Designing a nanobody against a bacterial RNA helicase

Target sequence: MDVKSLAAWMQLELEKQGCLYQDDVVDHAIKSCAEELLRENADGNQVIGRNTLDEFKKLNSETVVWVRPDKYWRFRVPEDEEGRDARG

Starting nanobody: QVQLVESGGGLVQAGGSLRLSCAASRSISSFRSMGWYRQAPGKQRELVADISRYGWINYADSVKGRFTIARDNAKNTAYLQMNSLKPEDTAVYYCNAKEGKAPPEELWGQGTQVTVSS

The target is an RNA helicase from Gammaproteobacteria, possibly just one domain of it. The site includes a helical stretch bearing Asp23, Asp24, Val26 and Asp27, strand residues such as Asn45 and Lys71, and loop residues Cys19, Tyr21, Asp43 and Asp70. Numbering runs sequentially along each chain, without an antibody scheme. All structures and outcomes here are computed, and none has been checked by experiment.

Each variant is built on the current lead, initially the starting nanobody, and compared with it.

Q: What does N58H do in CDR2?

A: The prediction is essentially unchanged. The binder's Asn58 only grazes target Asp43 and Asn45, while histidine forms a hydrogen bond to Asp43. That extra bond brings no clear benefit, and the replacement is not kept.

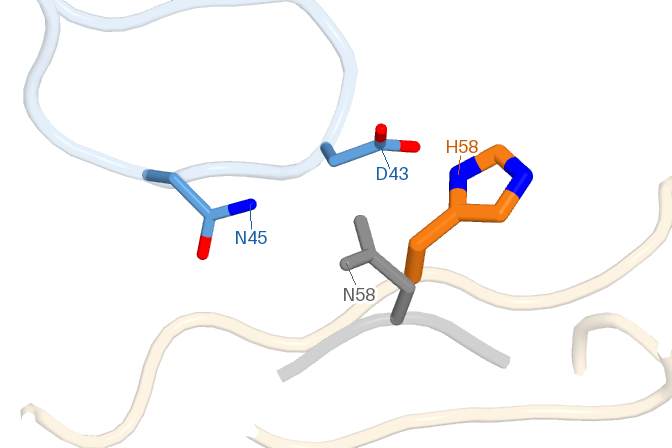
N58H near target Asp43 and Asn45, with the old side chain gray, the new one orange and target residues blue. Here and below, any dashes link polar atoms that lie close in one sampled model; some don't hold up in repeat predictions, and the text doesn't count them.

Q: How does R32Q fare in CDR1?

A: It gives a predicted loss. The binder's Arg32 rests against target Tyr21 and forms salt bridges with Asp23 and Asp24. Neutral glutamine cannot make salt bridges, which may be why the variant finds no reliable placement.

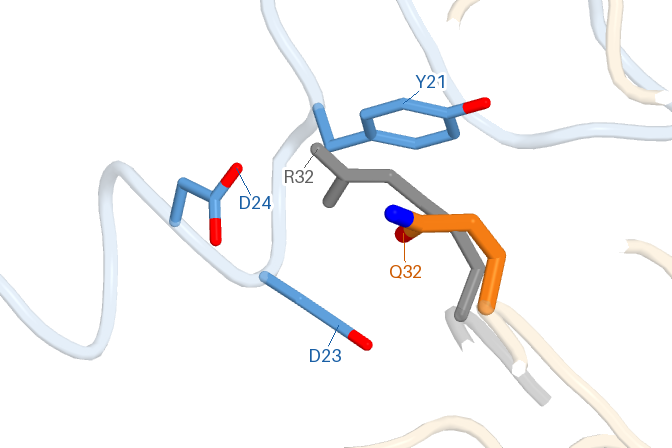
R32Q with target Tyr21, Asp23 and Asp24.

Q: What about R32G at the same position?

A: This too is a predicted loss, with the binding arrangement left uncertain. Glycine has no side chain, so it offers neither charge for the target's aspartates nor surface for Tyr21. Arg32 stays.

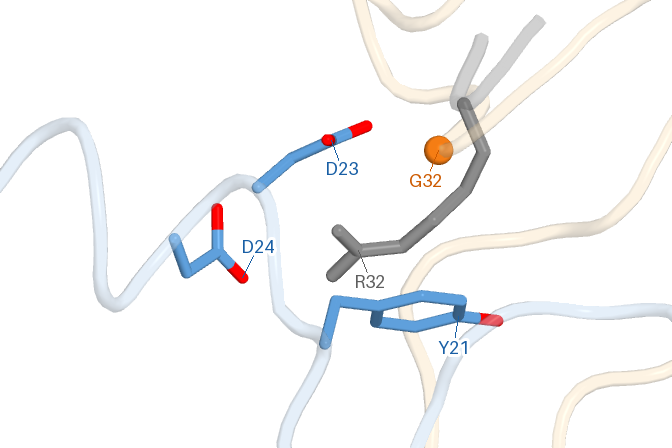
R32G with target Tyr21, Asp23 and Asp24.

Q: What follows from Y54R in CDR2?

A: A large predicted gain follows, and this variant becomes the current lead. The binder's Tyr54 lies against target Asp23, Asp24 and Asp27, hydrogen bonding to Asp24. Arg54 forms a salt bridge with Asp27, packs against Asp23 and Val26, and hydrogen bonds to Gln46 and, through its backbone, to Asp23. A long, positive side chain plausibly suits this acidic helix better than a neutral ring.

Neighboring binder residues adjust. Ser52 and the Arg53 backbone gain hydrogen bonds to Asp23, and Arg53 adds a salt bridge with Asp27. Meanwhile Arg32 and Trp56 give up their Asp23 contacts, and Trp56 loses its bond to the Gln46 backbone.

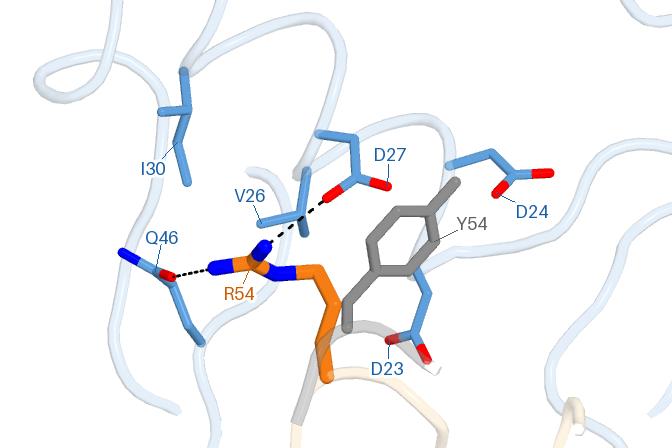
Y54R with target Asp23, Asp24, Val26, Asp27, Ile30 and Gln46.

Q: How does R53T compare, one position earlier?

A: The result is a predicted loss. Threonine keeps a backbone hydrogen bond to target Asp23 but lacks arginine's salt bridges with Asp24 and Asp27. The binder's Arg54 also loses touch with Val26 and Gln46, suggesting that Arg53 helps position its neighbor.

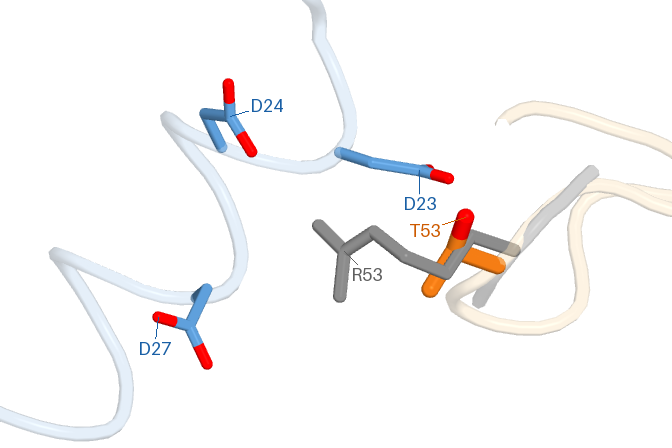
R53T with target Asp23, Asp24 and Asp27.

Q: What happens with W56R, also in CDR2?

A: It brings a large predicted loss. The binder's Trp56 nestles among target Gln22, Asn45, Val47, Trp66 and Lys71, and arginine retains only Asn45 and Lys71. Arg54 picks up packing against Asp27, but Arg53 loses its backbone bond to Asp23. This partly hydrophobic patch probably prefers a ring, and Lys71 may repel another positive charge.

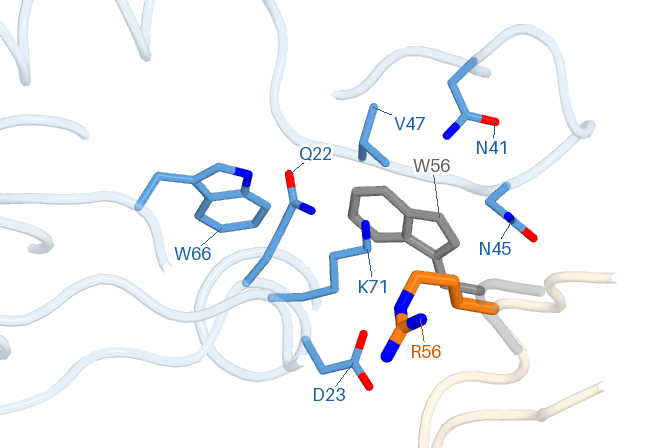
W56R with target Gln22, Asn45, Val47, Trp66 and Lys71 among the surrounding residues.

Q: What is the effect of G100T in CDR3?

A: The predicted loss is large, and no dependable complex emerges. The binder's Gly100 only brushes target Tyr21, so its contacts do not explain this. The loop may need a backbone shape that glycine adopts more easily than branched threonine.

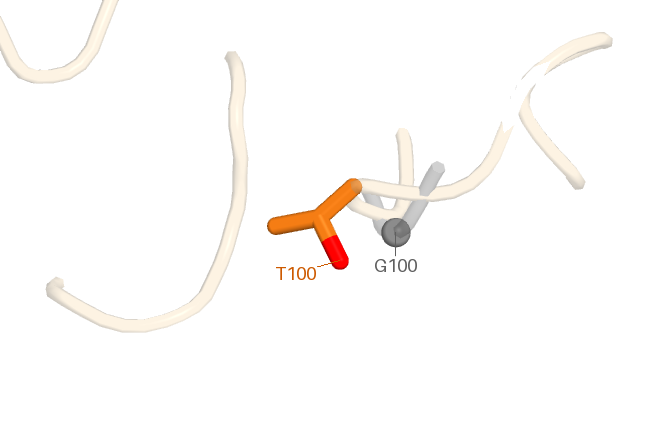
G100T, with no target residue close enough to be drawn.

Q: How does I57P turn out in CDR2?

A: It causes a large predicted loss. The backbone hydrogen bond to target Asn45 survives, and the binder even gains Trp56 packing against Val26 and a salt bridge from framework Lys64 to Asp43. However, Arg53 and Arg54 both lose their backbone bonds to Asp23, and Arg54 loses Gln46. Proline's rigid ring may distort the loop that presents them.

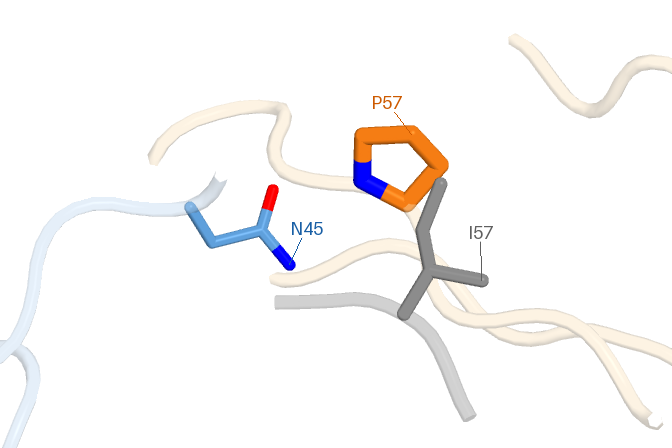
I57P with target Asn45.

Q: What comes of P104L in CDR3?

A: A predicted loss comes of it. Leucine keeps proline's packing against target Asp70 and adds Tyr21, while binder Lys101 gains contact with Cys19. These added contacts do not account for the result. Proline's stiffness may help hold CDR3 in shape.

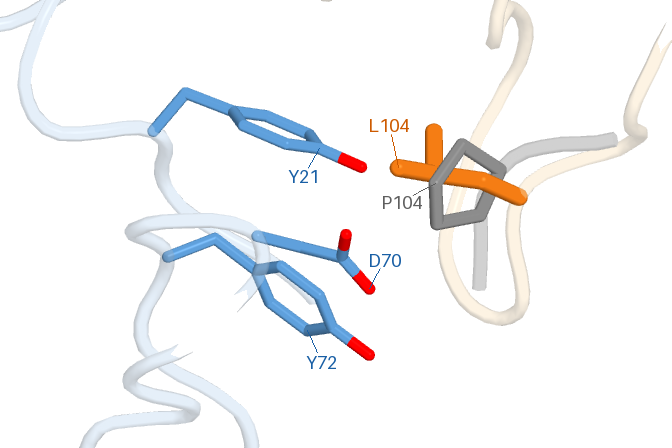
P104L with target Tyr21, Asp70 and Tyr72.

Q: Back in CDR2, what does R54A do?

A: This variant shows a large predicted loss. Alanine keeps the backbone bond and packing at target Asp23 but cannot reach Val26, Asp27 or Gln46. Much of this position's value therefore seems to lie in the side chain.

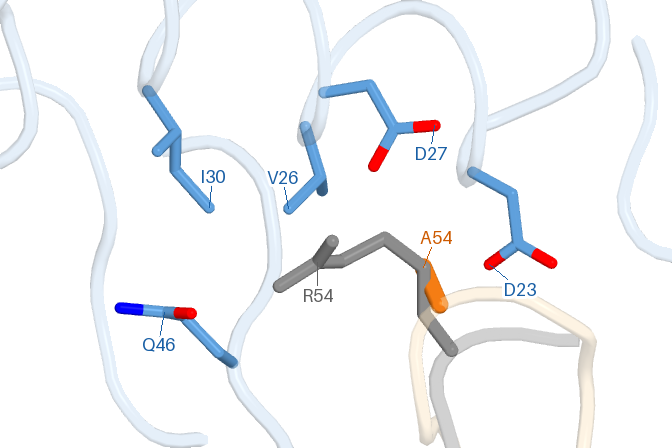
R54A with target Asp23, Val26, Asp27, Ile30 and Gln46.

Q: Where does R32Y leave the design?

A: It leaves it with a large predicted loss. Tyrosine preserves the packing against target Tyr21, and binder Pro104 gains contact with Tyr72, but the salt bridge with Asp24 disappears. Together with glutamine and glycine, this points to a need for positive charge at binder position 32.

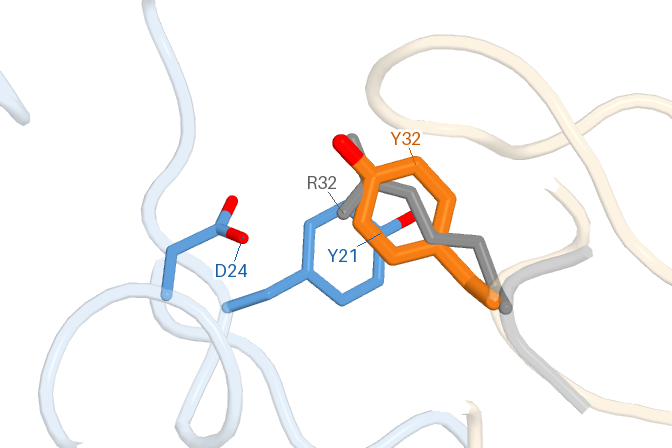
R32Y with target Tyr21 and Asp24.

Q: What does S52R do in CDR2?

A: The outcome is a large predicted loss. Arginine trades serine's hydrogen bond to target Asp23 for a salt bridge, bonds to the Asp70 backbone and packs against Lys71. Yet binder Arg53 and Arg54 lose their backbone bonds to Asp23, and Arg54 swaps packing on Val26 for Asp27. The bulky side chain probably displaces the loop, at a cost its charge cannot repay.

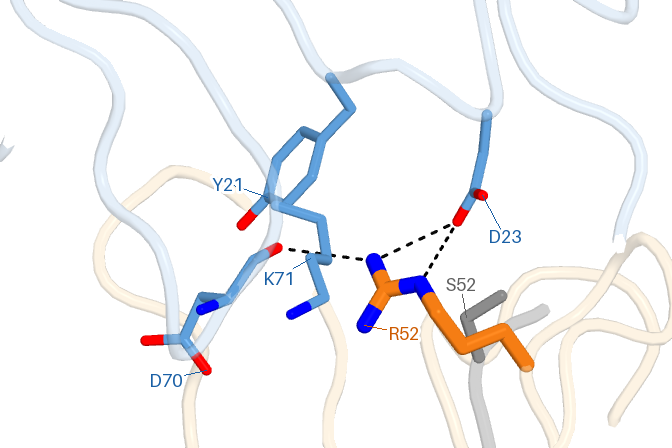
S52R with target Tyr21, Asp23, Asp70 and Lys71.

Q: How does R54I fare?

A: It registers a predicted loss. Isoleucine packs against target Asp23 and Val26 but loses the Asp27 salt bridge and the hydrogen bonds to Gln46 and Asp23. Binder Ser52 and Arg53 also lose hydrogen bonds to Asp23, though Arg32 and Arg53 gain salt bridges to it and Trp56 regains the Gln46 backbone. The setback is smaller than with alanine, so bulk appears to supply part of what arginine offers.

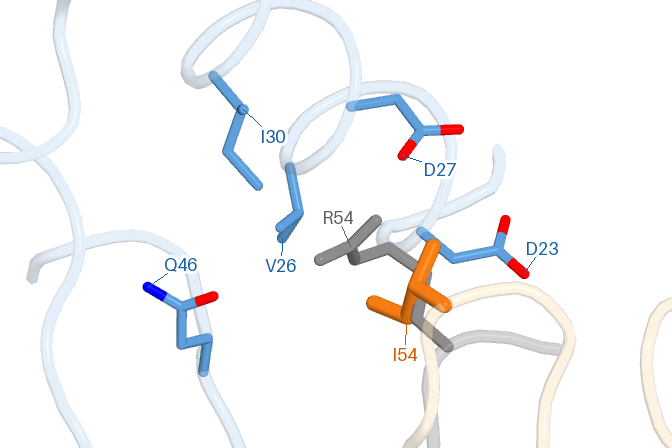
R54I with target Asp23, Val26, Asp27, Ile30 and Gln46.

Q: And R53S, next door?

A: Here there is a predicted loss. Serine hydrogen bonds to target Asp23 through both backbone and side chain, but the salt bridges with Asp24 and Asp27 are gone. As with threonine, binder Arg54 loses Val26 and Gln46. A short hydroxyl side chain seems a poor substitute for a long, charged one.

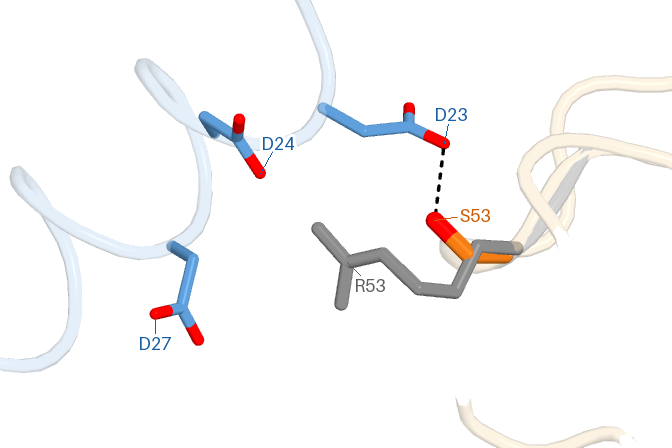
R53S with target Asp23, Asp24 and Asp27.

Q: What is the result of I57S?

A: There is no appreciable predicted change, and the current lead keeps Ile57. Both residues hydrogen bond to target Asn45 through their backbone. Set beside proline, this suggests that the side chain matters little provided the loop keeps its shape.

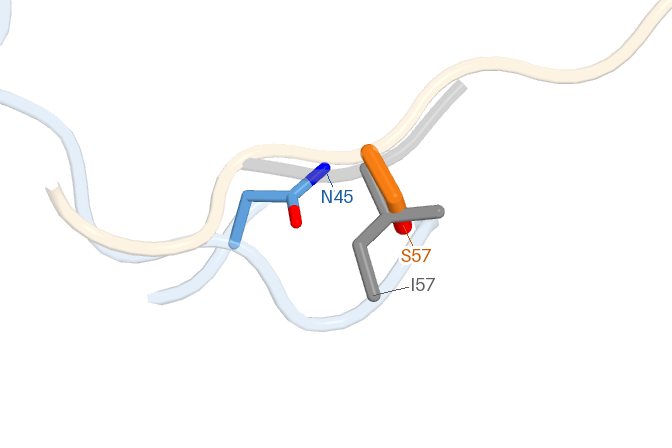
I57S with target Asn45.

Q: What happens with K98W in CDR3?

A: A large predicted loss results, and the variant cannot be placed on the target with confidence. The binder's Lys98 forms a salt bridge with target Asp70. Tryptophan removes the charge and adds bulk, and either could be responsible.

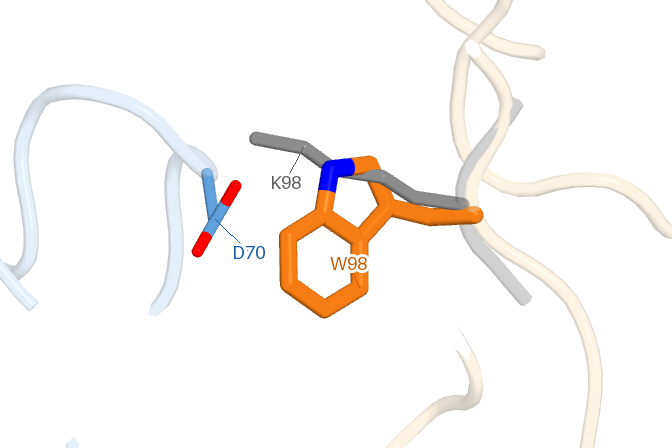
K98W, laid onto the current lead's pose, with target Asp70.

Q: What does W56Y do in CDR2?

A: It yields a predicted gain and becomes the current lead, retaining Y54R. Tyrosine gives up tryptophan's contacts with target Gln22 and Trp66, keeps Asn45, Val47 and Lys71, and adds a hydrogen bond to Asn41. Binder Arg54 gains packing against Asp27 and loses its bond to Gln46. Unlike arginine at position 56, tyrosine preserves an aromatic face against Val47, and its hydroxyl probably suits the patch's polar edge.

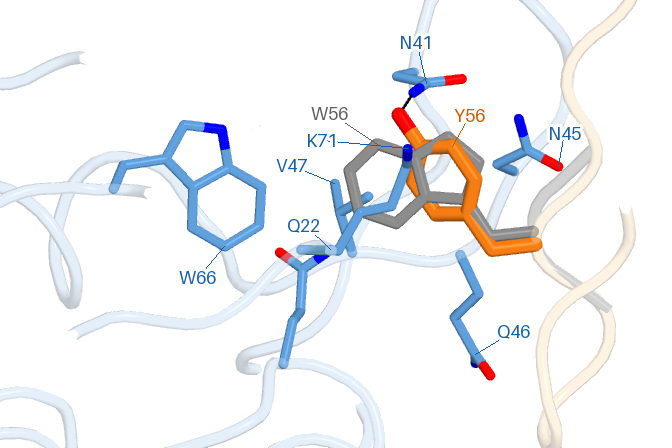
W56Y with target Gln22, Asn41, Asn45, Val47, Trp66 and Lys71.

Q: How does A102T compare in CDR3?

A: It produces a predicted loss and is not kept. Threonine touches the same target residues as alanine, namely Cys19, Tyr21 and Tyr72, while binder Arg54 loses its packing against Val26. The local contacts give no clear reason, though a branched side chain may crowd this spot.

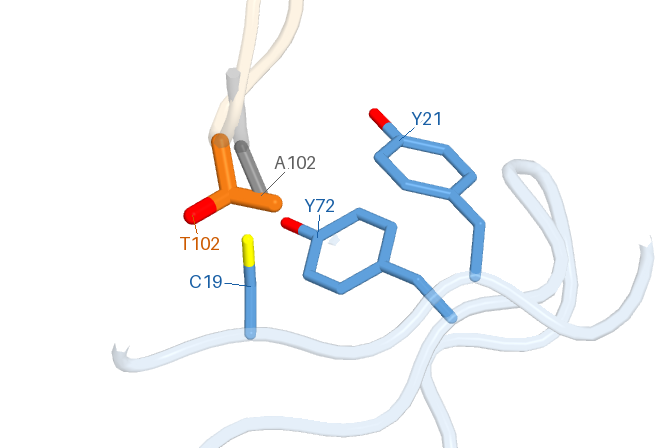
A102T with target Cys19, Tyr21 and Tyr72.

The best design overall is Y54R/W56Y, a large predicted gain over the start, with a confidently modelled interface.

Final nanobody: QVQLVESGGGLVQAGGSLRLSCAASRSISSFRSMGWYRQAPGKQRELVADISRRGYINYADSVKGRFTIARDNAKNTAYLQMNSLKPEDTAVYYCNAKEGKAPPEELWGQGTQVTVSS

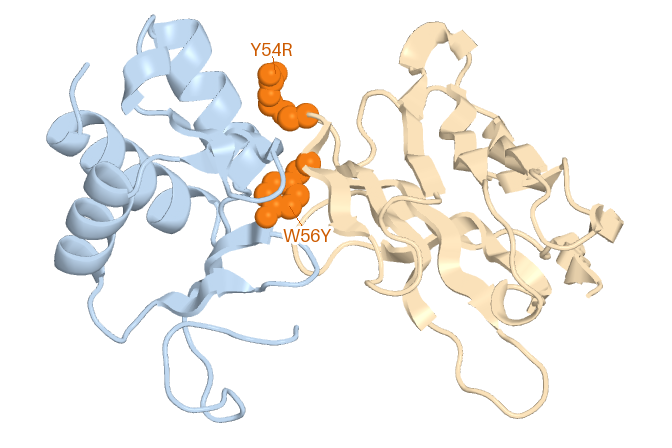
The whole final complex, with the target pale blue, the binder pale orange and the Y54R/W56Y side chains as orange spheres.

For this target, the predictions favor long, positive side chains facing the acidic residues: binder Arg32 at Asp24, Arg53 at Asp24 and Asp27, Arg54 at Asp27, and Lys98 at Asp70. They favor a small Ser52, which joins the backbones of binder residues 53 and 54 in hydrogen bonding to target Asp23. Binder position 56 does best with an aromatic ring, particularly tyrosine, which packs against target Val47 and reaches Asn41. Position 57 contributes a backbone bond to target Asn45 and accepts isoleucine or serine, while position 58 accepts asparagine or histidine.

The predictions also favor leaving Gly100, Ala102 and Pro104 in CDR3 as they are. They weigh against neutralizing any of those four positive residues, placing arginine at 52 or 56, or putting proline at 57. Added contacts alone do not ensure a predicted gain, especially when the CDR2 backbone loses its hold on target Asp23.